# Designing a minibinder against thiamine diphosphokinase

The target was thiamine diphosphokinase from Alkalibacterium.

Target sequence: MTKTAHIVLGAPAEYAVFPEPRQEDSVIGVDRGAFECLSRNISVNVAVGDFDSVTPEEKAYLRTSVESFREFDAEKDDTDAEIALAMAVDDESVNEIIIYNWSGGRLDHLLSVLYMVYQPRFNKGIDRITLLNKMNTIRFYRPGNYEIKKEAARYYLSFIGMTPIDELTLRGVKYPLDKMSYSYPRALVSNEFLAEDCRFSFSDGLLAVIQSNDK

Starting binder sequence: GYEQEIKETKEAIARFTKLAAKIIEDLKNKDLSKKKRKRLKKFLKGALEVIAEAKEKLKETKKKLKESQ

Structure prediction before any mutation:
Amino acid sequence: MTKTAHIVLGAPAEYAVFPEPRQEDSVIGVDRGAFECLSRNISVNVAVGDFDSVTPEEKAYLRTSVESFREFDAEKDDTDAEIALAMAVDDESVNEIIIYNWSGGRLDHLLSVLYMVYQPRFNKGIDRITLLNKMNTIRFYRPGNYEIKKEAARYYLSFIGMTPIDELTLRGVKYPLDKMSYSYPRALVSNEFLAEDCRFSFSDGLLAVIQSNDK
Amino acid sequence: GYEQEIKETKEAIARFTKLAAKIIEDLKNKDLSKKKRKRLKKFLKGALEVIAEAKEKLKETKKKLKESQ
């Protein structure tokens, strides 16, 4: 049985897409993200956060409308997003984790979300994590050989070295590479698929691959 | 202050009134599953309860503002 955990964060929703969960899936709403789900008739299994960005009326509504409401003290060590991701990563029945509504506001919140994948506790599930919005699909890769498919309406393909990267090879793309190494993190943006698939490989580092489009 | 609280409470009433109206419209769909219909009815009840509580809060806050002047 394939199970997806859908994590909906509390960024401004202008560029967000929202989950269409199957019956076996779980939905974790973070802060205002939980309310955004309910307002769209999306069932929420767990709402987590300190909820300081929601109104008292919205918070009362959440308490009565979600399956589980978990309010945490603002003085805790983890961010609300980290708490949600830990729940999903630690659930062995979860095959895929999709994070929504992570962009559209404060840049420090965006960076904090992207930086979560560096933590050892989240690296064990990194191959299951996707960040998704209207303009972007982000996946993360450890060293290996991969073939990925072009997603509809995504024009650009970017390879983001989140660490130094060794022996990066890109095939089936407009700007190919052959075993290129970079001694520092480097963003190689705005490449393109030549056809419906591309292949890439690297021998060391942490790579984010982004398929994106303009508005 | 009380004036900001009044503004925020009025905005909440408006948001949840709009939400309740949308849920009522969605409930007119005869093709809804039994499970989806039950969920929407629960959401509607919650939204209406919030509206009622916010209207009482608004009355109380307006009284406090008048008494503070």
């Amino acid at each position: 049985m394939t199970k997806t955990a859908h994590i909906v964060l509390g960024a401004p929703a202008e560029y967000a897409v929202f989950p269409e969960p199957r019956q076996e899936d779980s939905v974790i709403g973070v802060d205002r993200g939980a309310f955004e789900c309910l307002s769209r008739n999306i069932s929420v299994n767990v709402a987590v956060g300190d909820f300081d960005s929601v109104t008292p009326e919205e918070k009362a509504y959440l308490r009565t409308s979600v399956e589980s409401f978990r309010e945490f003290d603002a003085e805790k060590d983890d961010t609300d997003a980290e708490i949600a991701l830990a729940m999903a990563v630690d659930d062995e029945s979860v095959n895929e984790i999709i994070i929504y509504n992570w962009s559209g506001g404060r840049l420090d919140h965006l960076l904090s979300v992207l930086y979560m994948v560096y933590q050892p506790r989240f690296n064990k599930g990194i191959d299951r994590i996707t960040l998704l919005n209207k303009m972007n699909t982000i996946r993360f890769y450890r060293p290996g050989n991969y073939e990925i498919k072009k997603e509809a309406a995504r024009y650009y393909l970017s390879f983001i070295g989140m660490t130094p990267i060794d022996e990066l090879t890109l095939r089936g793309v407009k700007y190919p590479l052959d075993k290129m190494s970079y001694s520092y993190p480097r963003a190689l943006v705005s490449n393109e698929f030549l056809a419906e698939d591309c292949r890439f490989s690297f021998s060391d580092g942490l790579l984010a691959v982004i398929q994106s489009n303009d508005k | 202050g009380y004036e900001q609280e009044i503004k925020e409470t009025k905005e909440a009433i408006a948001r949840f009134t709009k939400l309740a109206a949308k849920i009522i419209e969605d409930l007119k769909n005869k093709d809804l599953s039994k499970k989806k219909r039950k969920r929407l009815k629960k959401f509607l009840k919650g939204a209406l309860e919030v509206i009622a509580e916010a209207k009482e809060k608004l009355k109380e806050t307006k009284k406090k503002l008048k008494e503070s002047q």

All structures and binding outcomes described here were predicted by a computational model, and none was measured.

## Around the target's E57

The first variant made the replacement A12R in binder helix 1, where alanine rested against target E57. The binder bearing it was predicted to engage the target less tightly than the starting design, which remained the reference. The model could not place it reliably, but the long arginine may have lacked room despite its complementary charge.

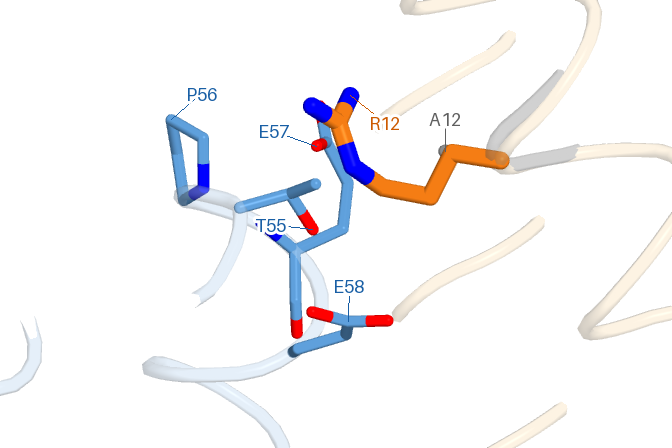
A12R overlaid on the reference pose near target E57 and E58, with the old side chain gray, the new one orange and target residues blue. Dashes in these pictures mark polar contacts in a single prediction; the text counts only contacts that most of the models share.

In binder helix 2, K35S and K57L replaced a lysine that grazed target Q23 and another that formed a salt bridge with target E57. The pair amounted to a predicted downgrade and was dropped. No dependable binding arrangement emerged. Losing the salt bridge was a plausible cause, although neither replacement was tested alone.

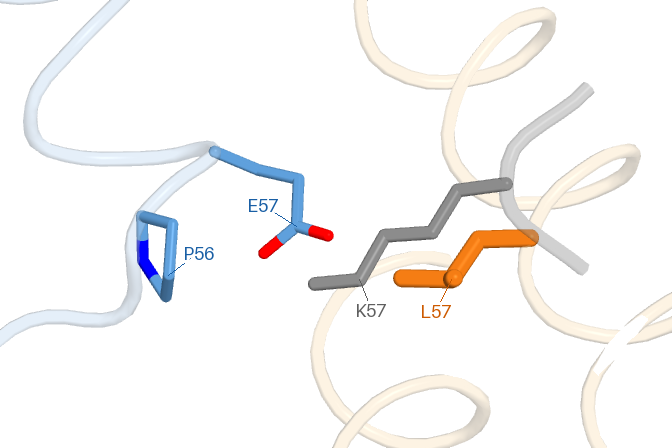
K57L beside target P56 and E57.

## The target's N41 loop and Y61

R39K shortened a binder arginine that hydrogen-bonded to target N41 and lay against target S43. The effect on predicted binding was neutral, so the reference stood. The lysine hydrogen-bonded to S43 while binder D26 gained a bond to N41, which suggested a roughly even exchange.

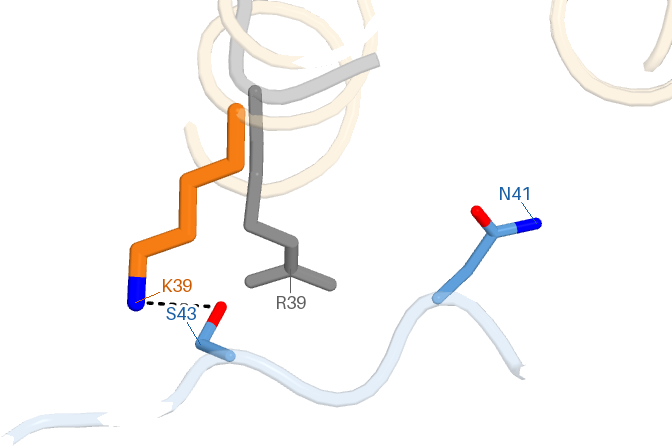
R39K beside target N41 and S43.

G46A added a methyl group to a helix 2 glycine that only brushed target Y61 and T64. Predicted binding went up, and this variant became the reference. The alanine nestled against Y61, although a backbone hydrogen bond between binder F43 and that tyrosine disappeared. The methyl probably filled a gap, and alanine also favors a helix more than glycine does.

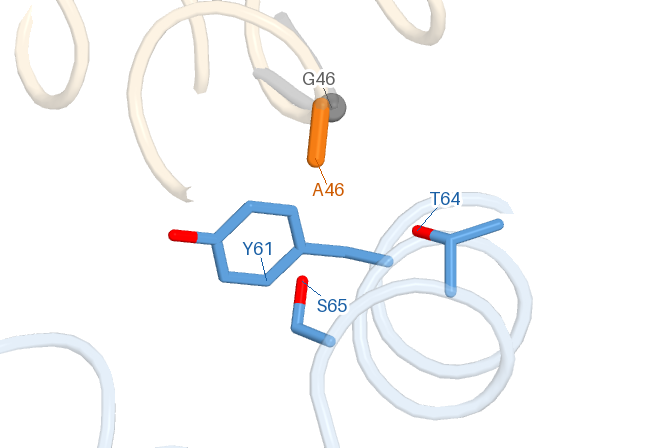
G46A beside target Y61, T64 and S65.

K36Y put an aromatic ring where the binder's lysine made glancing contact with target N41. It sharply lowered this binder's predicted affinity and was not kept. The modelled complex was too uncertain for contacts to explain the loss.

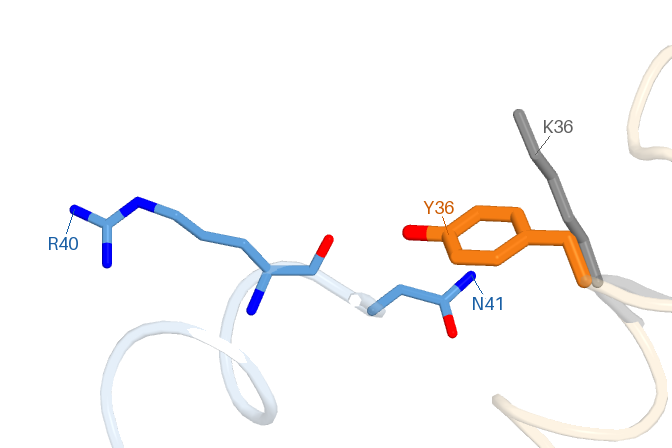
K36Y overlaid on the reference pose near target R40 and N41.

I23H replaced a helix 1 isoleucine that scarcely reached target Y61. Carrying it, the binder was improved in predicted binding and became the reference. The histidine leaned on target S39 and hydrogen-bonded to Y61. A polar ring apparently suited these hydroxyl-bearing neighbors better than a hydrocarbon did.

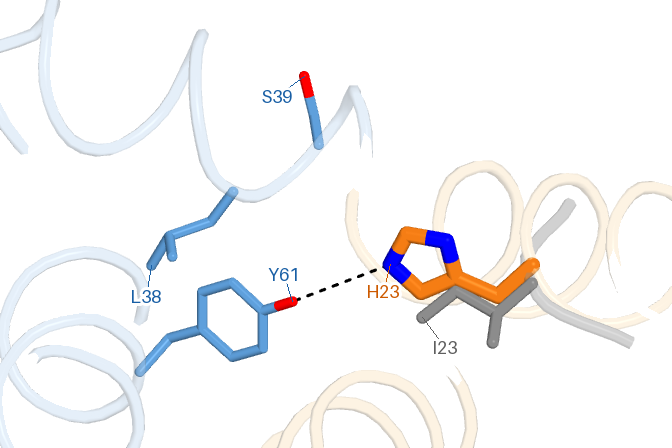
I23H beside target L38, S39 and Y61.

H23I and R39A together removed that histidine and the binder arginine, which touched target S43 and hydrogen-bonded to the side chain and backbone of target N41. This binder was predicted to engage the target far less tightly, and the reference was retained. No trustworthy placement was found. Undoing the histidine's gain probably contributed, but the share due to R39A could not be separated.

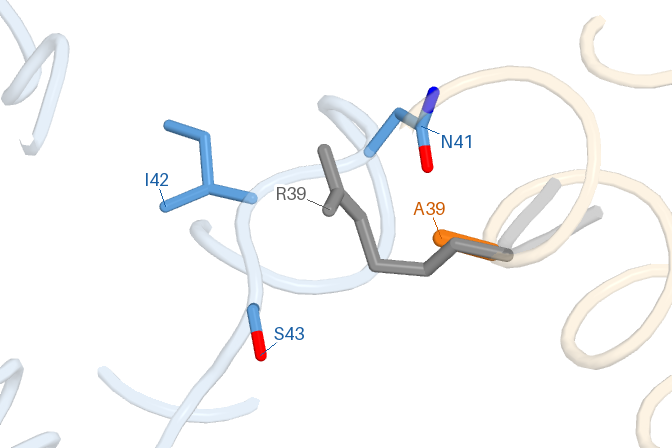
R39A overlaid on the reference pose near target N41, I42 and S43.

## The target helices bearing F35 and S65

L19V shortened a binder leucine lying against target F35, S39 and Y61, while D26A replaced an aspartate with no steady partner. The pair counted as a predicted upgrade and entered the reference. The valine still met S39 and Y61, and the alanine skimmed target N41. Binder H23 gained a hydrogen bond to N41, and binder R15 reached F35 while nearing the like-charged target R32. Binder K22 and R39 lost their hydrogen bonds to S39 and N41, respectively. The smaller side chains may have let helix 1 settle differently, but neither could be credited alone.

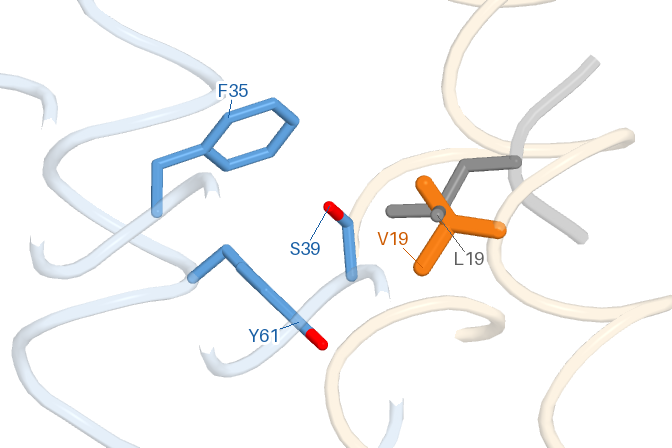
L19V beside target F35, S39 and Y61.

F16W enlarged a binder ring seated among target F35, E57, E58 and Y61, and L40M replaced a leucine touching target N41. The effect on predicted binding was strongly negative, and both were discarded. The model gave no reliable complex. Tryptophan may have overfilled the site, though methionine could have shared the blame.

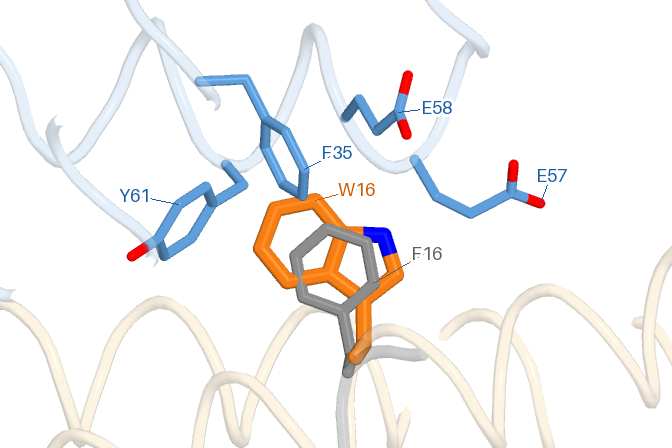
F16W overlaid on the reference pose among target F35, E57, E58 and Y61.

K36E reversed the charge of a binder lysine now hydrogen-bonded to the backbone of target N41, and F43K replaced a ring contacting target L38, S43 and S65. Predicted binding went down, leaving the reference in place. The binder shifted: its glutamate found no steady partner, its new lysine lay against target T64 and S65, its A12 left target E57, and its R15 approached the positive target R40. Losing the ring, the hydrogen bond or both probably loosened its seating.

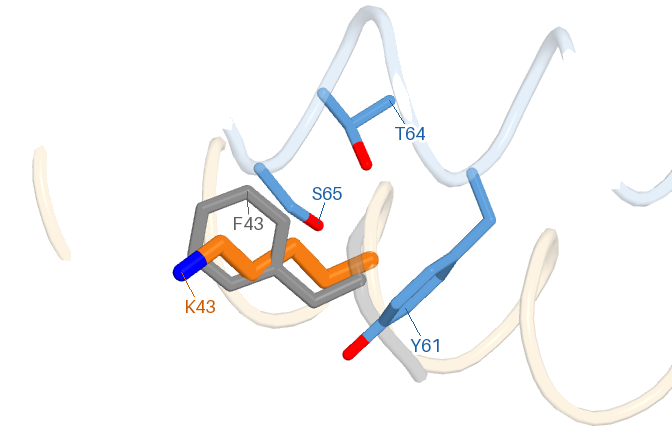
F43K near target Y61, T64 and S65, with the old binder overlaid on the new pose.

## From the target's E58 to its N41 loop

R15Q was combined with K36Y. Binder R15 had formed a salt bridge with target E58 and touched target F35, close to target R32, while binder K36 bonded to the backbone of target N41. The pair raised predicted affinity and became part of the reference. Glutamine hydrogen-bonded to E58, and tyrosine preserved the backbone bond. Relief of repulsion from R32 may have helped. K36Y alone had fared badly in an earlier reference, so its effect apparently depended on the surrounding sequence.

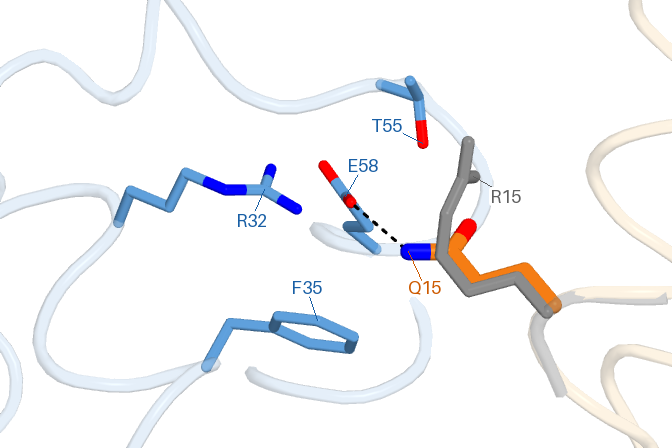
R15Q beside target R32, F35, T55 and E58.

R39N replaced a binder arginine that by now merely rested on target S43. Carrying it, the binder was improved in predicted binding and took over as the reference. Asparagine hydrogen-bonded to S43. Binder K22 gained a backbone hydrogen bond with target N41, binder Y36 settled against N41, and binder K42 met target S65. Lysine had also bonded to S43 without benefit, so the shorter, neutral side chain may have helped by letting its neighbors fit more closely.

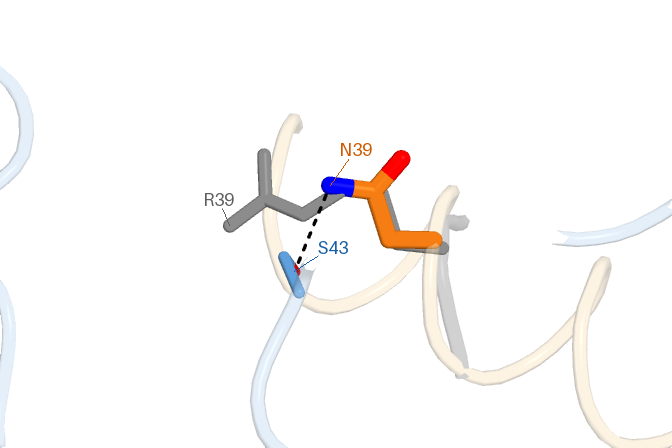
R39N beside target S43.

L40Y enlarged the binder leucine lying against target N41. This binder was predicted to engage the target less tightly and was set aside. The new tyrosine touched N41 and hydrogen-bonded to its backbone, but binder Y36 lost those same interactions. The two rings seemed to compete for one site.

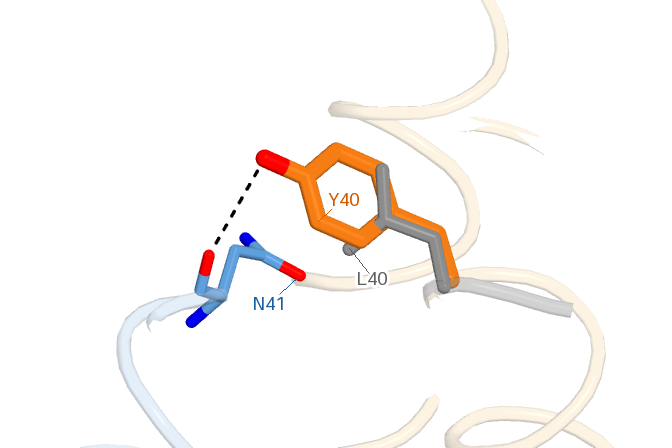
L40Y beside target N41.

Q15H and Y36E replaced the binder glutamine bonded to target E58 and the tyrosine holding target N41. They amounted to a large predicted downgrade and were rejected. Histidine kept a bond to E58 and touched target F35, but glutamate made no lasting contact. Binder V19 also left target S39, and binder K22 lost its bond with N41. A weakened hold on the loop seemed the likelier cause, although Y36E was not isolated.

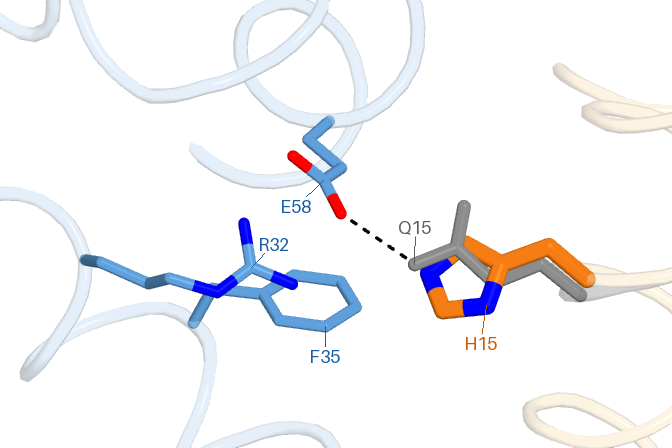
Q15H beside target R32, F35 and E58.

## The target backbone at S65 and S39

K42R exchanged a binder lysine resting on target S65 for another positive residue. The effect on predicted binding was neutral, and lysine was kept. Arginine hydrogen-bonded to the S65 backbone, perhaps gaining little over bonding to water.

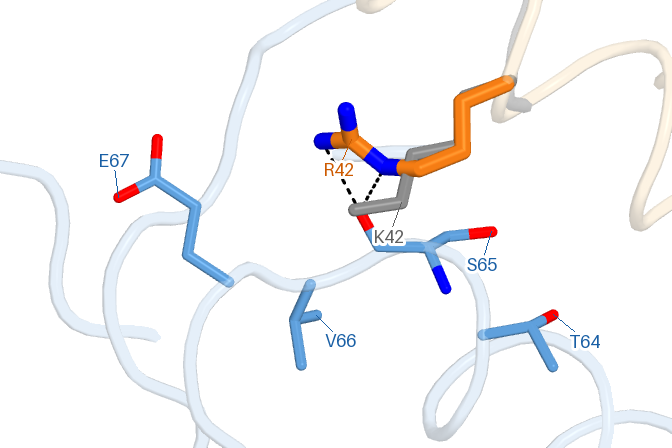
K42R beside target T64, S65, V66 and E67.

K22R replaced the binder lysine that had a backbone hydrogen bond with target N41, and K59A replaced one with no regular target contact. Predicted binding stayed about level, and neither was adopted. Arginine kept that bond and added one to the backbone of target S39, while alanine remained unengaged. Here too, water may have offered an equally good partner.

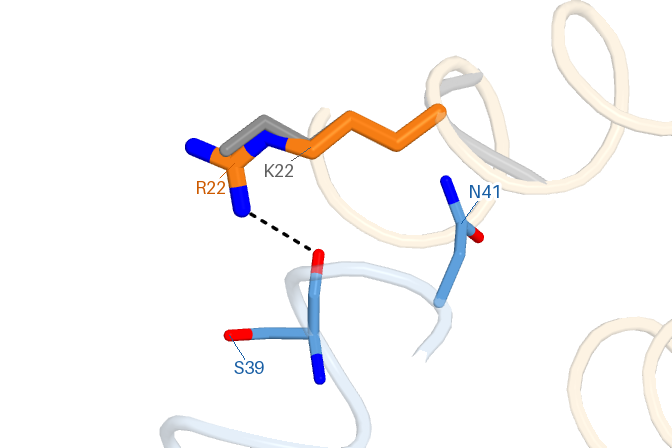
K22R beside target S39 and N41.

## The interface as a whole

The best design carried R15Q, L19V, I23H, D26A, K36Y, R39N and G46A. It was predicted to bind far better than the starting design, with a confidently modelled interface.

Final binder sequence: GYEQEIKETKEAIAQFTKVAAKHIEALKNKDLSKKYRKNLKKFLKAALEVIAEAKEKLKETKKKLKESQ

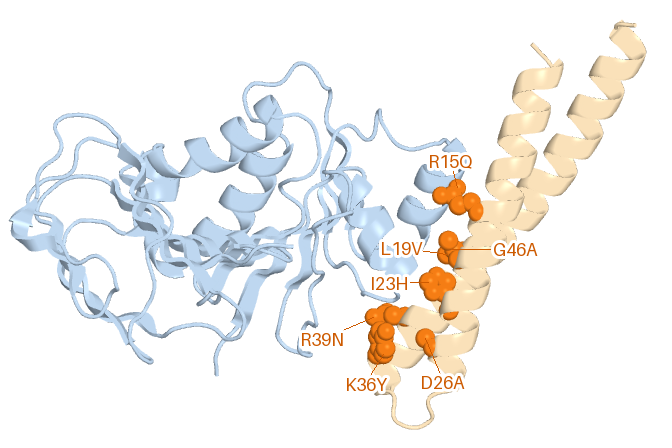
The final complex, with the target pale blue, the binder pale orange and side chains that differ from the start shown as orange spheres.

The predictions favored a nonpolar cluster around target Y61, built from binder F16, V19, A46, A47 and V50. Beside it, they favored a small A12 against target E57 and an aromatic F43 across target L38, S43 and S65. The preferred polar partners were largely uncharged: binder Q15 for target E58, H23 for target N41 and Y61, and N39 for target S43. In this setting, binder Y36 held target N41, supported by L40 and K22.

The predictions disfavored arginine at binder position 12 and a competing tyrosine at 40. On the weaker evidence of paired replacements, they also disfavored tryptophan at 16, glutamate at 36, lysine at 43 and leucine at 57. New hydrogen bonds were not enough in themselves, and the favored side chains were those that fitted alongside their neighbors.